# A helical minibinder against a Bacteroidota lipocalin-like protein

The starting design, a 94-residue minibinder, laid its helices across the strands of a lipocalin-like domain-containing protein from Bacteroidota. Every structure and binding effect described here was computed rather than measured.

Target sequence: MTDSIKERLIGTWRLVSWKYRDAEGNEVDYFGKNAEGILMYDAYGNMNAQLMRANRTAFVSNDINGGTPQETKVAFDSYIAYFGKYEEVRPSEIVHKVRGSLFPNWFENNQLRYATLSENQLMLSTPPVPVDGVEIVFHITWRRVTD

Starting binder: QKKKKLTDAEREELLELIRALEDDDAFSDDDDLEERIEAHAEAAKLLRRMSPSEVKDFFRKNKFDRDVIEYFGSDLQAGFGGDRRAFNDLKNAF

A model of the two together, with the target as the first chain:
């Protein structure tokens, strides 16, 4: 008997860690040890995810359109944000059906996540994805927000 | 433009990988996640070498359904050069 996890996914989750293993087998914190993030799944099949580096540098200008090319590049490189639908296509295997994303290449892109769910934590693992010209596997651990 | 046809052996390997990924019991209980990620990676390498028509024919011949197509969604789109219309057309054929 194989149990669906969809109903237990529903809620709000805060980022605990975002890790991968480098070519030498070392665990590395993507976006650093103090990365922040929020993940939401709702009962209507919607999801929203945001993840960012800590200590992002403010632009010098306070005009929303006033960032320099360098400032905007750094800001873009330090934040992941996307939303869309989700579907459990097999027990504990979730597809994020991306509708909107800061990284424009993810528009209408289906992204598989392997879910490992415990009482208080959800780990979402990716298949290999291209980062800096190599294929890496992310393990993104979330904790449920209860208050 | 692409000259990366799969050999018969590679097509058989791809079939075995996808069937293992569909089977809850194909991998060891102790290392199931790692083995699934590795199997996915190997299947994705082969799928990325196939054109949309080759994927469609392969999936129909082996009676795979839309859920398998969605399972490999990002890999198929990457193999199609980011062509979302080709991916959507493939998905809608099933």
């Amino acid at each position: 008997m194989t149990d669906s996890i969809k109903e237990r996914l529903i809620g709000t989750w805060r980022l605990v860690s975002w890790k991968y293993r480098d070519a030498e087998g070392n665990e590395v914190d993507y976006f650093g040890k103090n990365a922040e993030g929020i993940l939401m799944y709702d009962a209507y099949g919607n999801m929203n995810a945001q993840l960012m580096r800590a200590n992002r540098t403010a632009f010098v200008s306070n005009d929303i359109n006033g960032g320099t090319p360098q400032e905007t590049k750094v800001a873009f490189d330090s934040y992941i944000a996307y939303f869309g639908k989700y579907e459990e296509v097999r027990p504990s295997e979730i597809v994020h059906k991306v509708r909107g994303s800061l990284f424009p290449n993810w528009f209408e892109n289906n992204q598989l996540r392997y879910a490992t769910l415990s009482e208080n934590q959800l780990m979402l693992s990716t298949p290999p994805v291209p980062v800096d010209g190599v294929e890496i596997v992310f393990h993104i651990t979330w904790r449920r927000v209860t208050d | 433009q692409k000259k990366k046809k799969l050999t018969d052996a590679e097509r058989e390997e791809l079939l075995e990988l996808i069937r293992a990924l569909e089977d809850d019991d194909a991998f060891s209980d102790d290392d199931d996640l790692e083995e699934r990620i590795e199997a996915h990676a190997e299947a994705a390498k082969l799928l990325r070498r196939m054109s949309p028509s080759e994927v469609k024919d392969f999936f129909r011949k082996n009676k795979f359904d839309r859920d398998v197509i969605e399972y490999f969604g990002s890999d198929l789109q990457a193999g199609f050069g980011g062509d979302r219309r080709a991916f959507n057309d493939l998905k809608n054929a099933f």

Helix 1 and the following loop met target Arg90. Helix 2 ran over target Tyr114, Pro127, Pro128 and Val137 toward Glu135. Helix 4 spanned target Glu87, Lys97 and the stretch from Glu108 to Tyr114, while helix 5 reached target Phe107 and Glu108.

Each trial mutated the binder, starting from the incumbent, the best design so far.

## The rim, Arg90 and Tyr114

Trial 1 combined p.Ala26Val, p.Lys45Arg and p.Phe87Tyr. Ala26 and Lys45 had no lasting target contacts, and Phe87 only grazed target Asn110. The variant ranked lower and could not be placed reliably on the target. Such sparse contacts did not explain the loss.

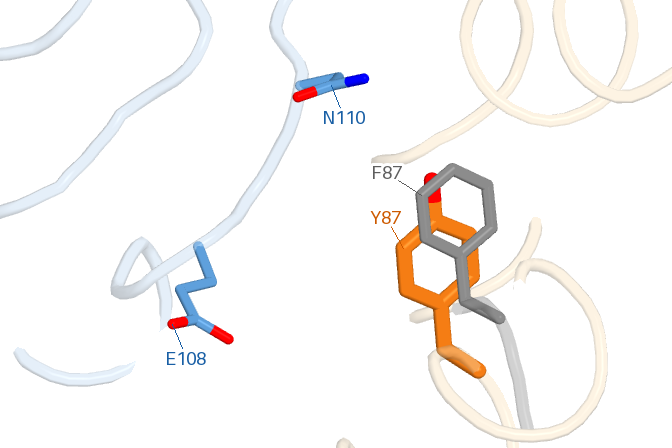
The p.Phe87Tyr site near target Glu108 and Asn110, with the old side chain gray, the new one orange and target residues blue. In every panel, a dashed line is a polar contact in that particular model; the text follows the consensus of the predictions, so the two can differ.

Trial 2 made p.Leu21Thr, p.His40Phe and p.Tyr71Phe. Leu21 had a backbone hydrogen bond to target Arg90. His40 and Tyr71 both hydrogen-bonded to target Tyr114, and rested against target Pro127 and Leu112, respectively. Predicted affinity decreased, and the binding mode became uncertain. Phenylalanine can supply neither side-chain hydrogen bond, which may have mattered.

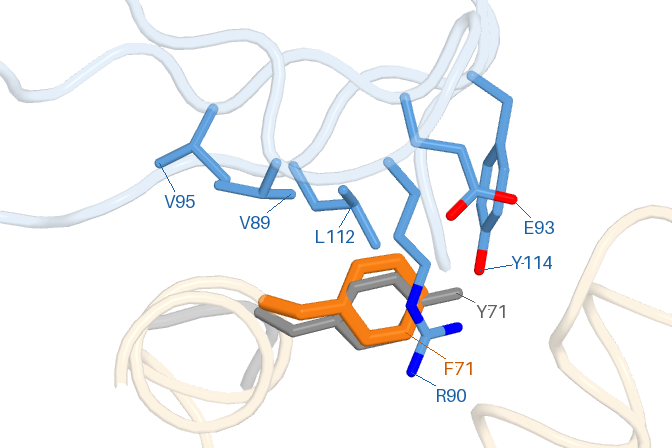
The p.Tyr71Phe site beside target Leu112 and Tyr114.

Trial 3 brought p.Ala41Val, p.Glu70Tyr and p.Tyr71Trp. Ala41 lay against target Pro128, Glu70 formed a salt bridge with target Lys97 close to the like-charged Glu87, and Tyr71 met target Leu112 and Tyr114. The set was predicted to diminish binding. No dependable complex emerged, perhaps because of added bulk or the missing acid.

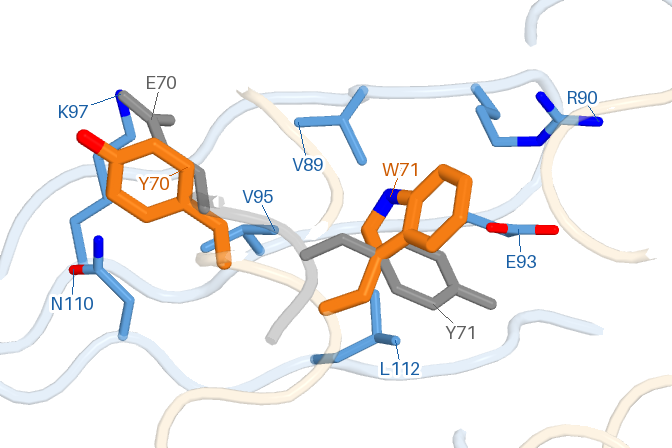
The p.Tyr71Trp and p.Glu70Tyr sites with target Val95, Lys97 and Leu112.

Trial 4 tested p.Leu21Phe alone, where the backbone bonded to target Arg90. It ranked lower, with its placement unresolved. Since phenylalanine retains the same backbone, the ring may have disturbed how helix 1 sat.

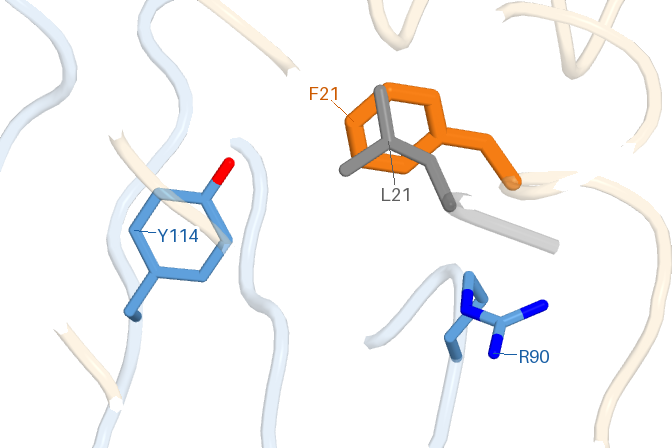
The p.Leu21Phe site with target Arg90 and Tyr114.

## Lys97 and the hydrophobic patch

Trial 5 joined p.Glu70Asp, p.Ala78Ile and p.Lys91Ser. Of the old residues, only Glu70 engaged the target steadily, bridging to Lys97 near Glu87. Predicted affinity increased, and this became the incumbent. Asp70 kept the bridge and added a hydrogen bond to target Asn110. Ile78 reached target Pro130, Tyr71 settled against target Tyr114, and Ser91 stayed clear. The shorter acid and larger hydrophobe were both plausible contributors.

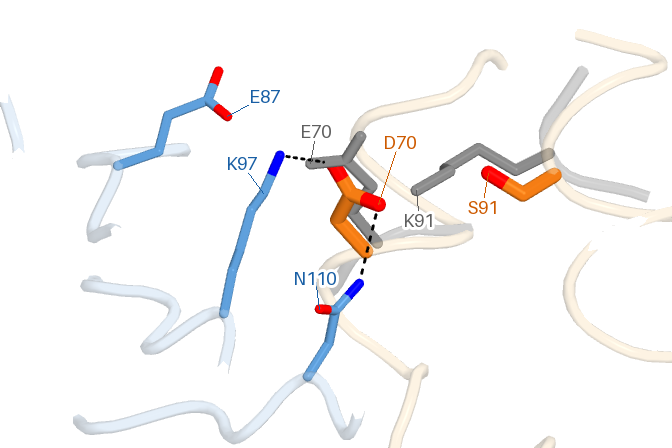
The p.Glu70Asp and p.Lys91Ser sites with target Glu87, Lys97 and Asn110.

Trial 6 was the single mutation p.Ile37Thr, in a residue nestled among target Tyr114, Pro128 and Val137. The design ranked far lower and had no trustworthy binding mode. Threonine keeps the branching but is smaller and polar, suggesting that this patch needed isoleucine's nonpolar shape.

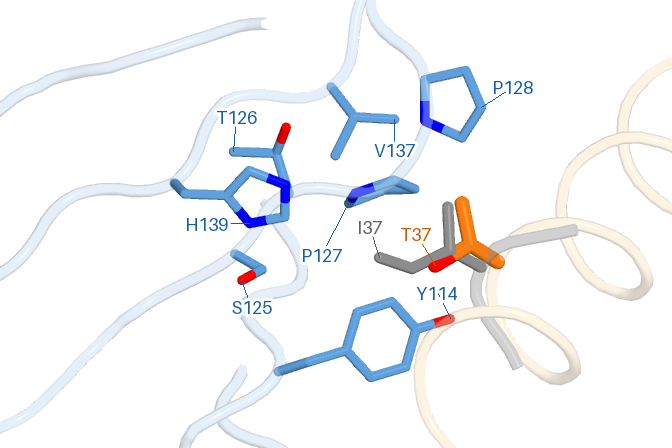
The p.Ile37Thr site among target Tyr114, Pro128 and Val137.

Trial 7 introduced p.Leu33Gln, p.Gly73Leu and p.Gln77Tyr. Leu33 leaned on target Tyr114 and Ser125, Gly73 brushed target Asn110, and Gln77 hydrogen-bonded to target Asn109 and the Glu108 backbone. Predicted affinity decreased sharply, leaving the complex ill-defined. Weaker nonpolar packing, crowding or lost hydrogen bonds could each have been responsible.

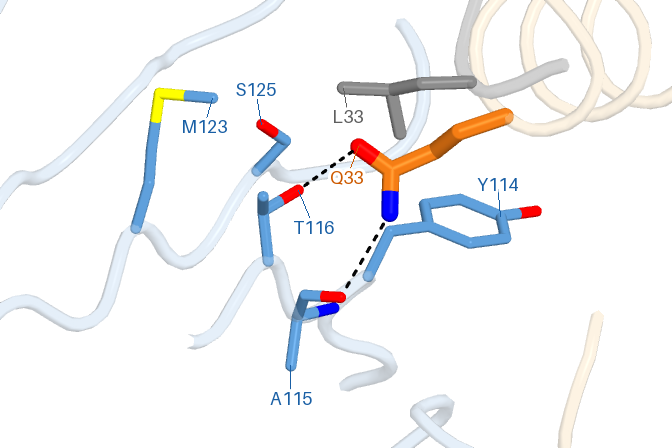
The p.Leu33Gln site near target Tyr114, Met123 and Ser125.

Trial 8 comprised p.Glu22Arg, p.Asp70Gly and p.Tyr71Gln. Glu22 bonded through its backbone to target Arg90, Asp70 held target Lys97 and Asn110, and Tyr71 contacted target Leu112 and Tyr114. These mutations were predicted to diminish binding. Arg22 preserved the backbone bond, but Gly70 merely skimmed target Val95 and Asn110, and Gln71 retained only target Leu112. Losing the salt bridge and the Tyr114 contacts probably accounted for the decline.

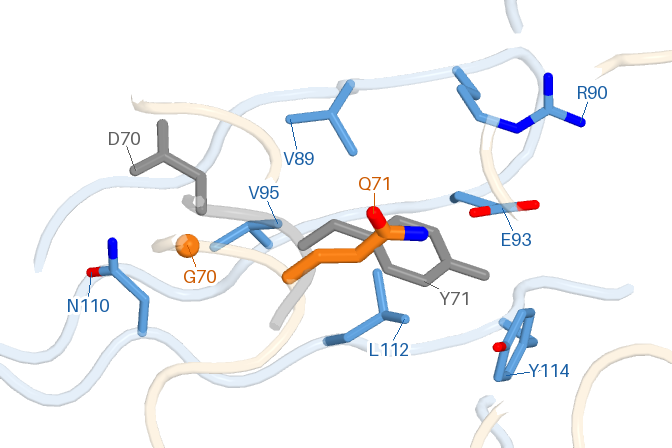
The p.Tyr71Gln and p.Asp70Gly sites with target Val95, Asn110, Leu112 and Tyr114.

Trial 9 applied p.Ile37Tyr, p.Asp70Tyr and p.Tyr71Pro. Ile37 filled the target's hydrophobic patch, while Asp70 and Tyr71 tied helix 4 to target Lys97 and Tyr114. The result ranked far lower, without a credible position on the target. Tyrosine may have overfilled the patch, and proline tends to break helices.

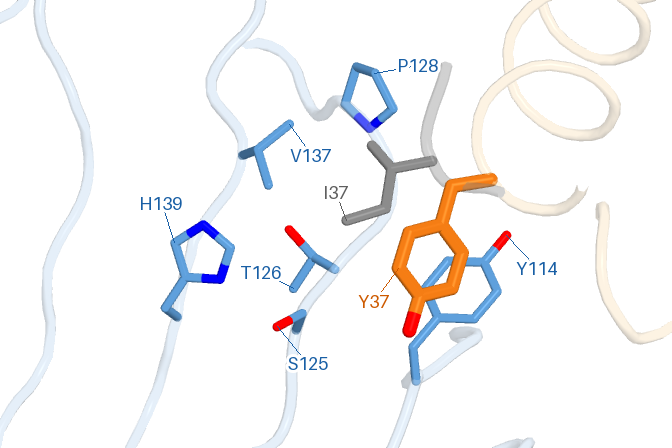
The p.Ile37Tyr site with target Tyr114, Pro128 and Val137.

## The charged edges and Asn110

Trial 10 grouped p.Glu22Lys, p.Asp70Ile and p.Phe87Trp. The old residues supplied, in turn, a backbone bond to target Arg90, polar links to target Lys97 and Asn110, and a glancing contact with Asn110. A large decrease in predicted affinity followed, and no clear arrangement was found. Removing the acid at 70 was one possible cause.

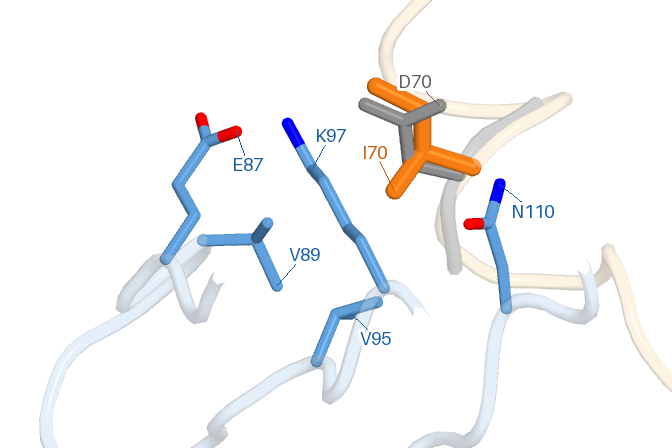
The p.Asp70Ile site near target Val95, Lys97 and Asn110.

Trial 11 made p.Asp23Arg, p.Arg48Asn and p.Asp67Met. Asp23 lightly touched target Arg90, Arg48 paired with target Glu135, and Asp67 sat near the like-charged target Glu87. Together they were predicted to diminish binding greatly, and the docking was unreliable. Giving up a salt bridge and putting a positive charge near target Arg90 may have outweighed any relief at Glu87.

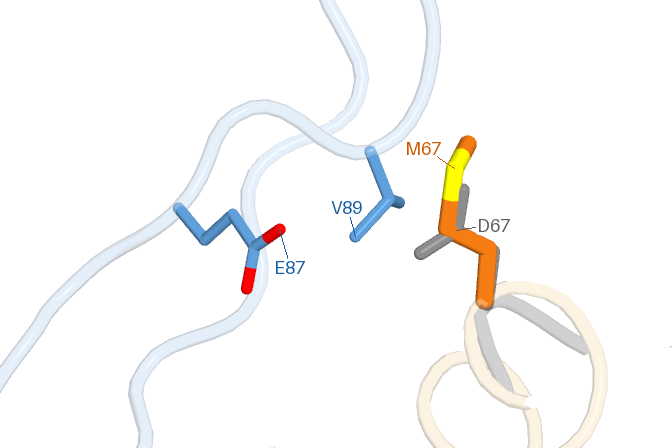
The p.Asp67Met site near target Glu87 and Val89, with the variant overlaid on the earlier design's pose.

Trial 12 combined p.Asp29Glu, p.Ile69Val and p.Ser91Glu, all at positions without persistent target contacts. It ranked higher and replaced the incumbent. Only Glu91 reached the target, forming a salt bridge with Lys97. Asp70 also pressed against that lysine, although binder Arg66 drew near its positive charge and Ile78 left target Pro130. The extra acid was the likeliest contributor, but was not tested alone.

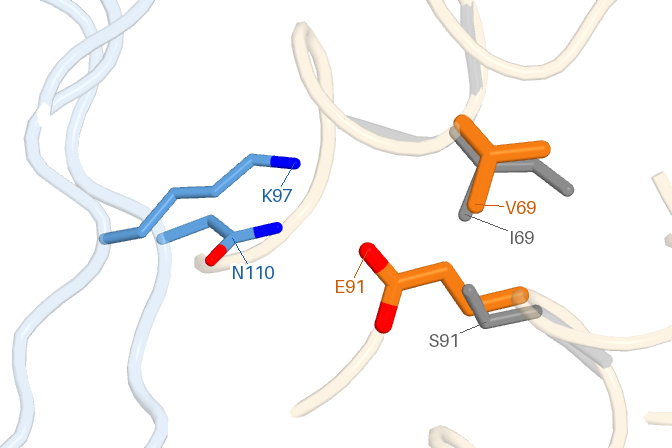
The p.Ser91Glu and p.Ile69Val sites with target Lys97 and Asn110.

Trial 13 brought p.Lys45Arg, p.Asp70Ile and p.Ser74Ala. Lys45 had no steady partner, Asp70 engaged target Lys97 and Asn110, and Ser74 hydrogen-bonded to target Asn109 and the Asn110 backbone. Predicted affinity decreased. Arg45 and Arg66 gained salt bridges to target Glu135 and Glu87, respectively, and Ile70 lay against target Val89 and Val95. However, Ala74 kept only the backbone-to-backbone bond, and Arg84 lost a bond to the backbone of target Pro104. The gains apparently could not replace the lost polar network.

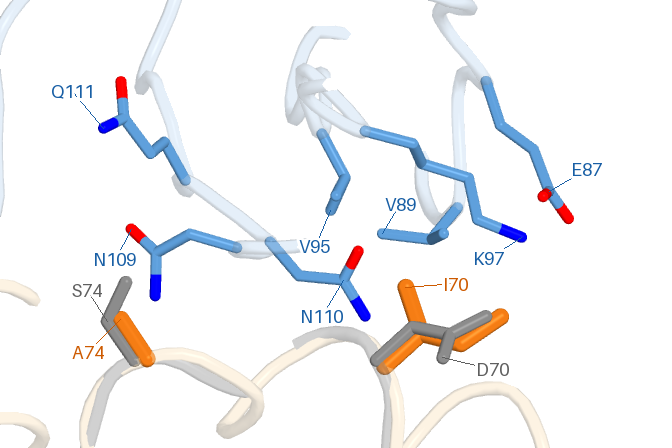
The p.Asp70Ile and p.Ser74Ala sites with target Val89, Val95, Lys97, Asn109 and Asn110.

## Pro128, Glu87 and the central contacts

Trial 14 tested p.Ala41Gly, removing a methyl group that rested on target Pro128. This was predicted to boost binding and was carried forward. Gly41 hardly met the proline, and Ile78 regained target Pro130. Asp70 lost its packing against target Lys97 but kept the salt bridge. Glycine usually costs helix stability, yet here the extra room may have let the binder seat better.

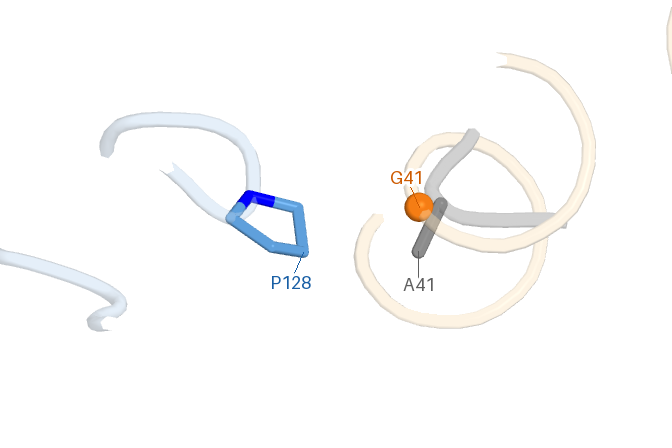
The p.Ala41Gly site beside target Pro128.

Trial 15 joined p.Glu22Asn, p.Asp67Arg and p.Phe87Tyr. Glu22 had its backbone bond to target Arg90, Asp67 lay against target Val89 near Glu87, and Phe87 grazed target Asn110. The variant ranked higher, becoming the incumbent. Asn22 kept the backbone bond, Arg67 only brushed target Val89, and Tyr87 hydrogen-bonded to target Asn110. Like-charge pairings between binder position 67 and target Glu87, and between binder Arg66 and target Lys97, disappeared. That relief and the new bond may both have helped, although Tyr87 and removal of Asp67 had each appeared in lower-ranked combinations.

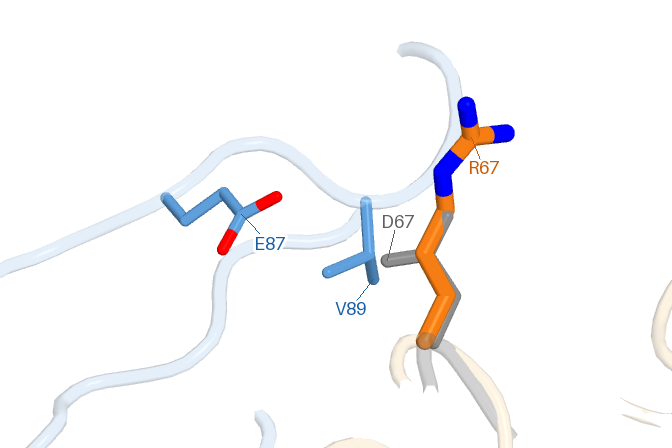
The p.Asp67Arg site near target Glu87 and Val89.

Trial 16 introduced p.Ile37Asn, p.Asp70Phe and p.Tyr71Ile. Ile37 occupied the target's hydrophobic patch, Asp70 contacted target Val95, Lys97 and Asn110, and Tyr71 met target Leu112 and Tyr114. Predicted affinity decreased steeply, and no convincing complex remained. Polar asparagine probably suited the patch poorly, while neither of the other replacements could preserve the side-chain hydrogen bonds.

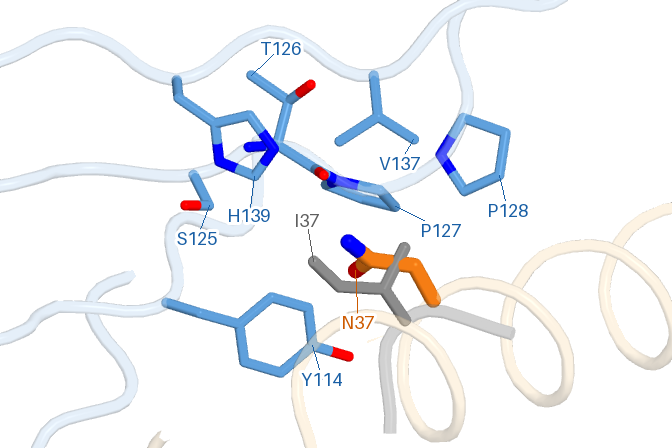
The p.Ile37Asn site among target Tyr114, Pro128 and Val137.

## What the target asked of a binder

The best design came from trial 15 and retained the changes from trials 5, 12 and 14, with glutamate superseding serine at 91. It ranked far higher than the start, with a confidently predicted interface.

Final binder: QKKKKLTDAEREELLELIRALNDDDAFSEDDDLEERIEAHGEAAKLLRRMSPSEVKDFFRKNKFDRRVVDYFGSDLQIGFGGDRRAYNDLENAF

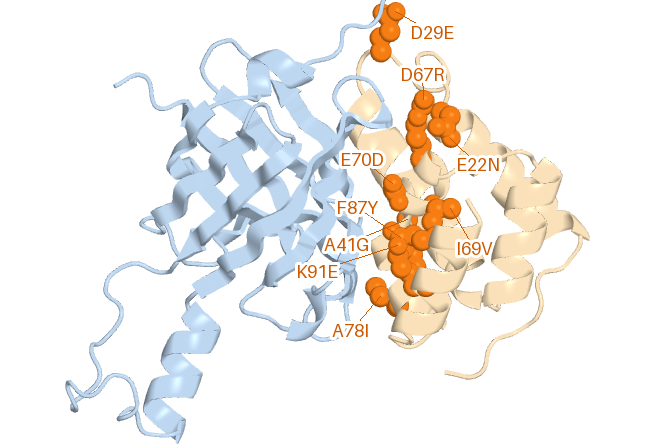
The final complex, with the target pale blue, the binder pale orange and side chains differing from the start as orange spheres.

The predictions favored a closely fitted nonpolar center. The clearest evidence came from single mutations: isoleucine over threonine at 37, against target Tyr114, Pro128 and Val137; glycine over alanine at 41, beside target Pro128; and leucine over phenylalanine at 21, near target Arg90.

Grouped mutations gave less direct support for the rest. Binder Leu33, His40 and Tyr71 surrounded target Tyr114, the latter two with hydrogen bonds, while Ile78 covered target Pro130. A short acid at 70 suited target Lys97 and Asn110, and Arg48 complemented target Glu135. Hydrogen-bonding side chains served the target's Glu108–Asn110 stretch: Ser74, Gln77, Tyr87 and Glu91, which in the final model bonded to Asn110 rather than Lys97.

The predictions argued against polar or oversized residues at 37, added bulk at 21 or 41, replacing Tyr71, and giving up the acid at 70, even for new hydrophobic contacts.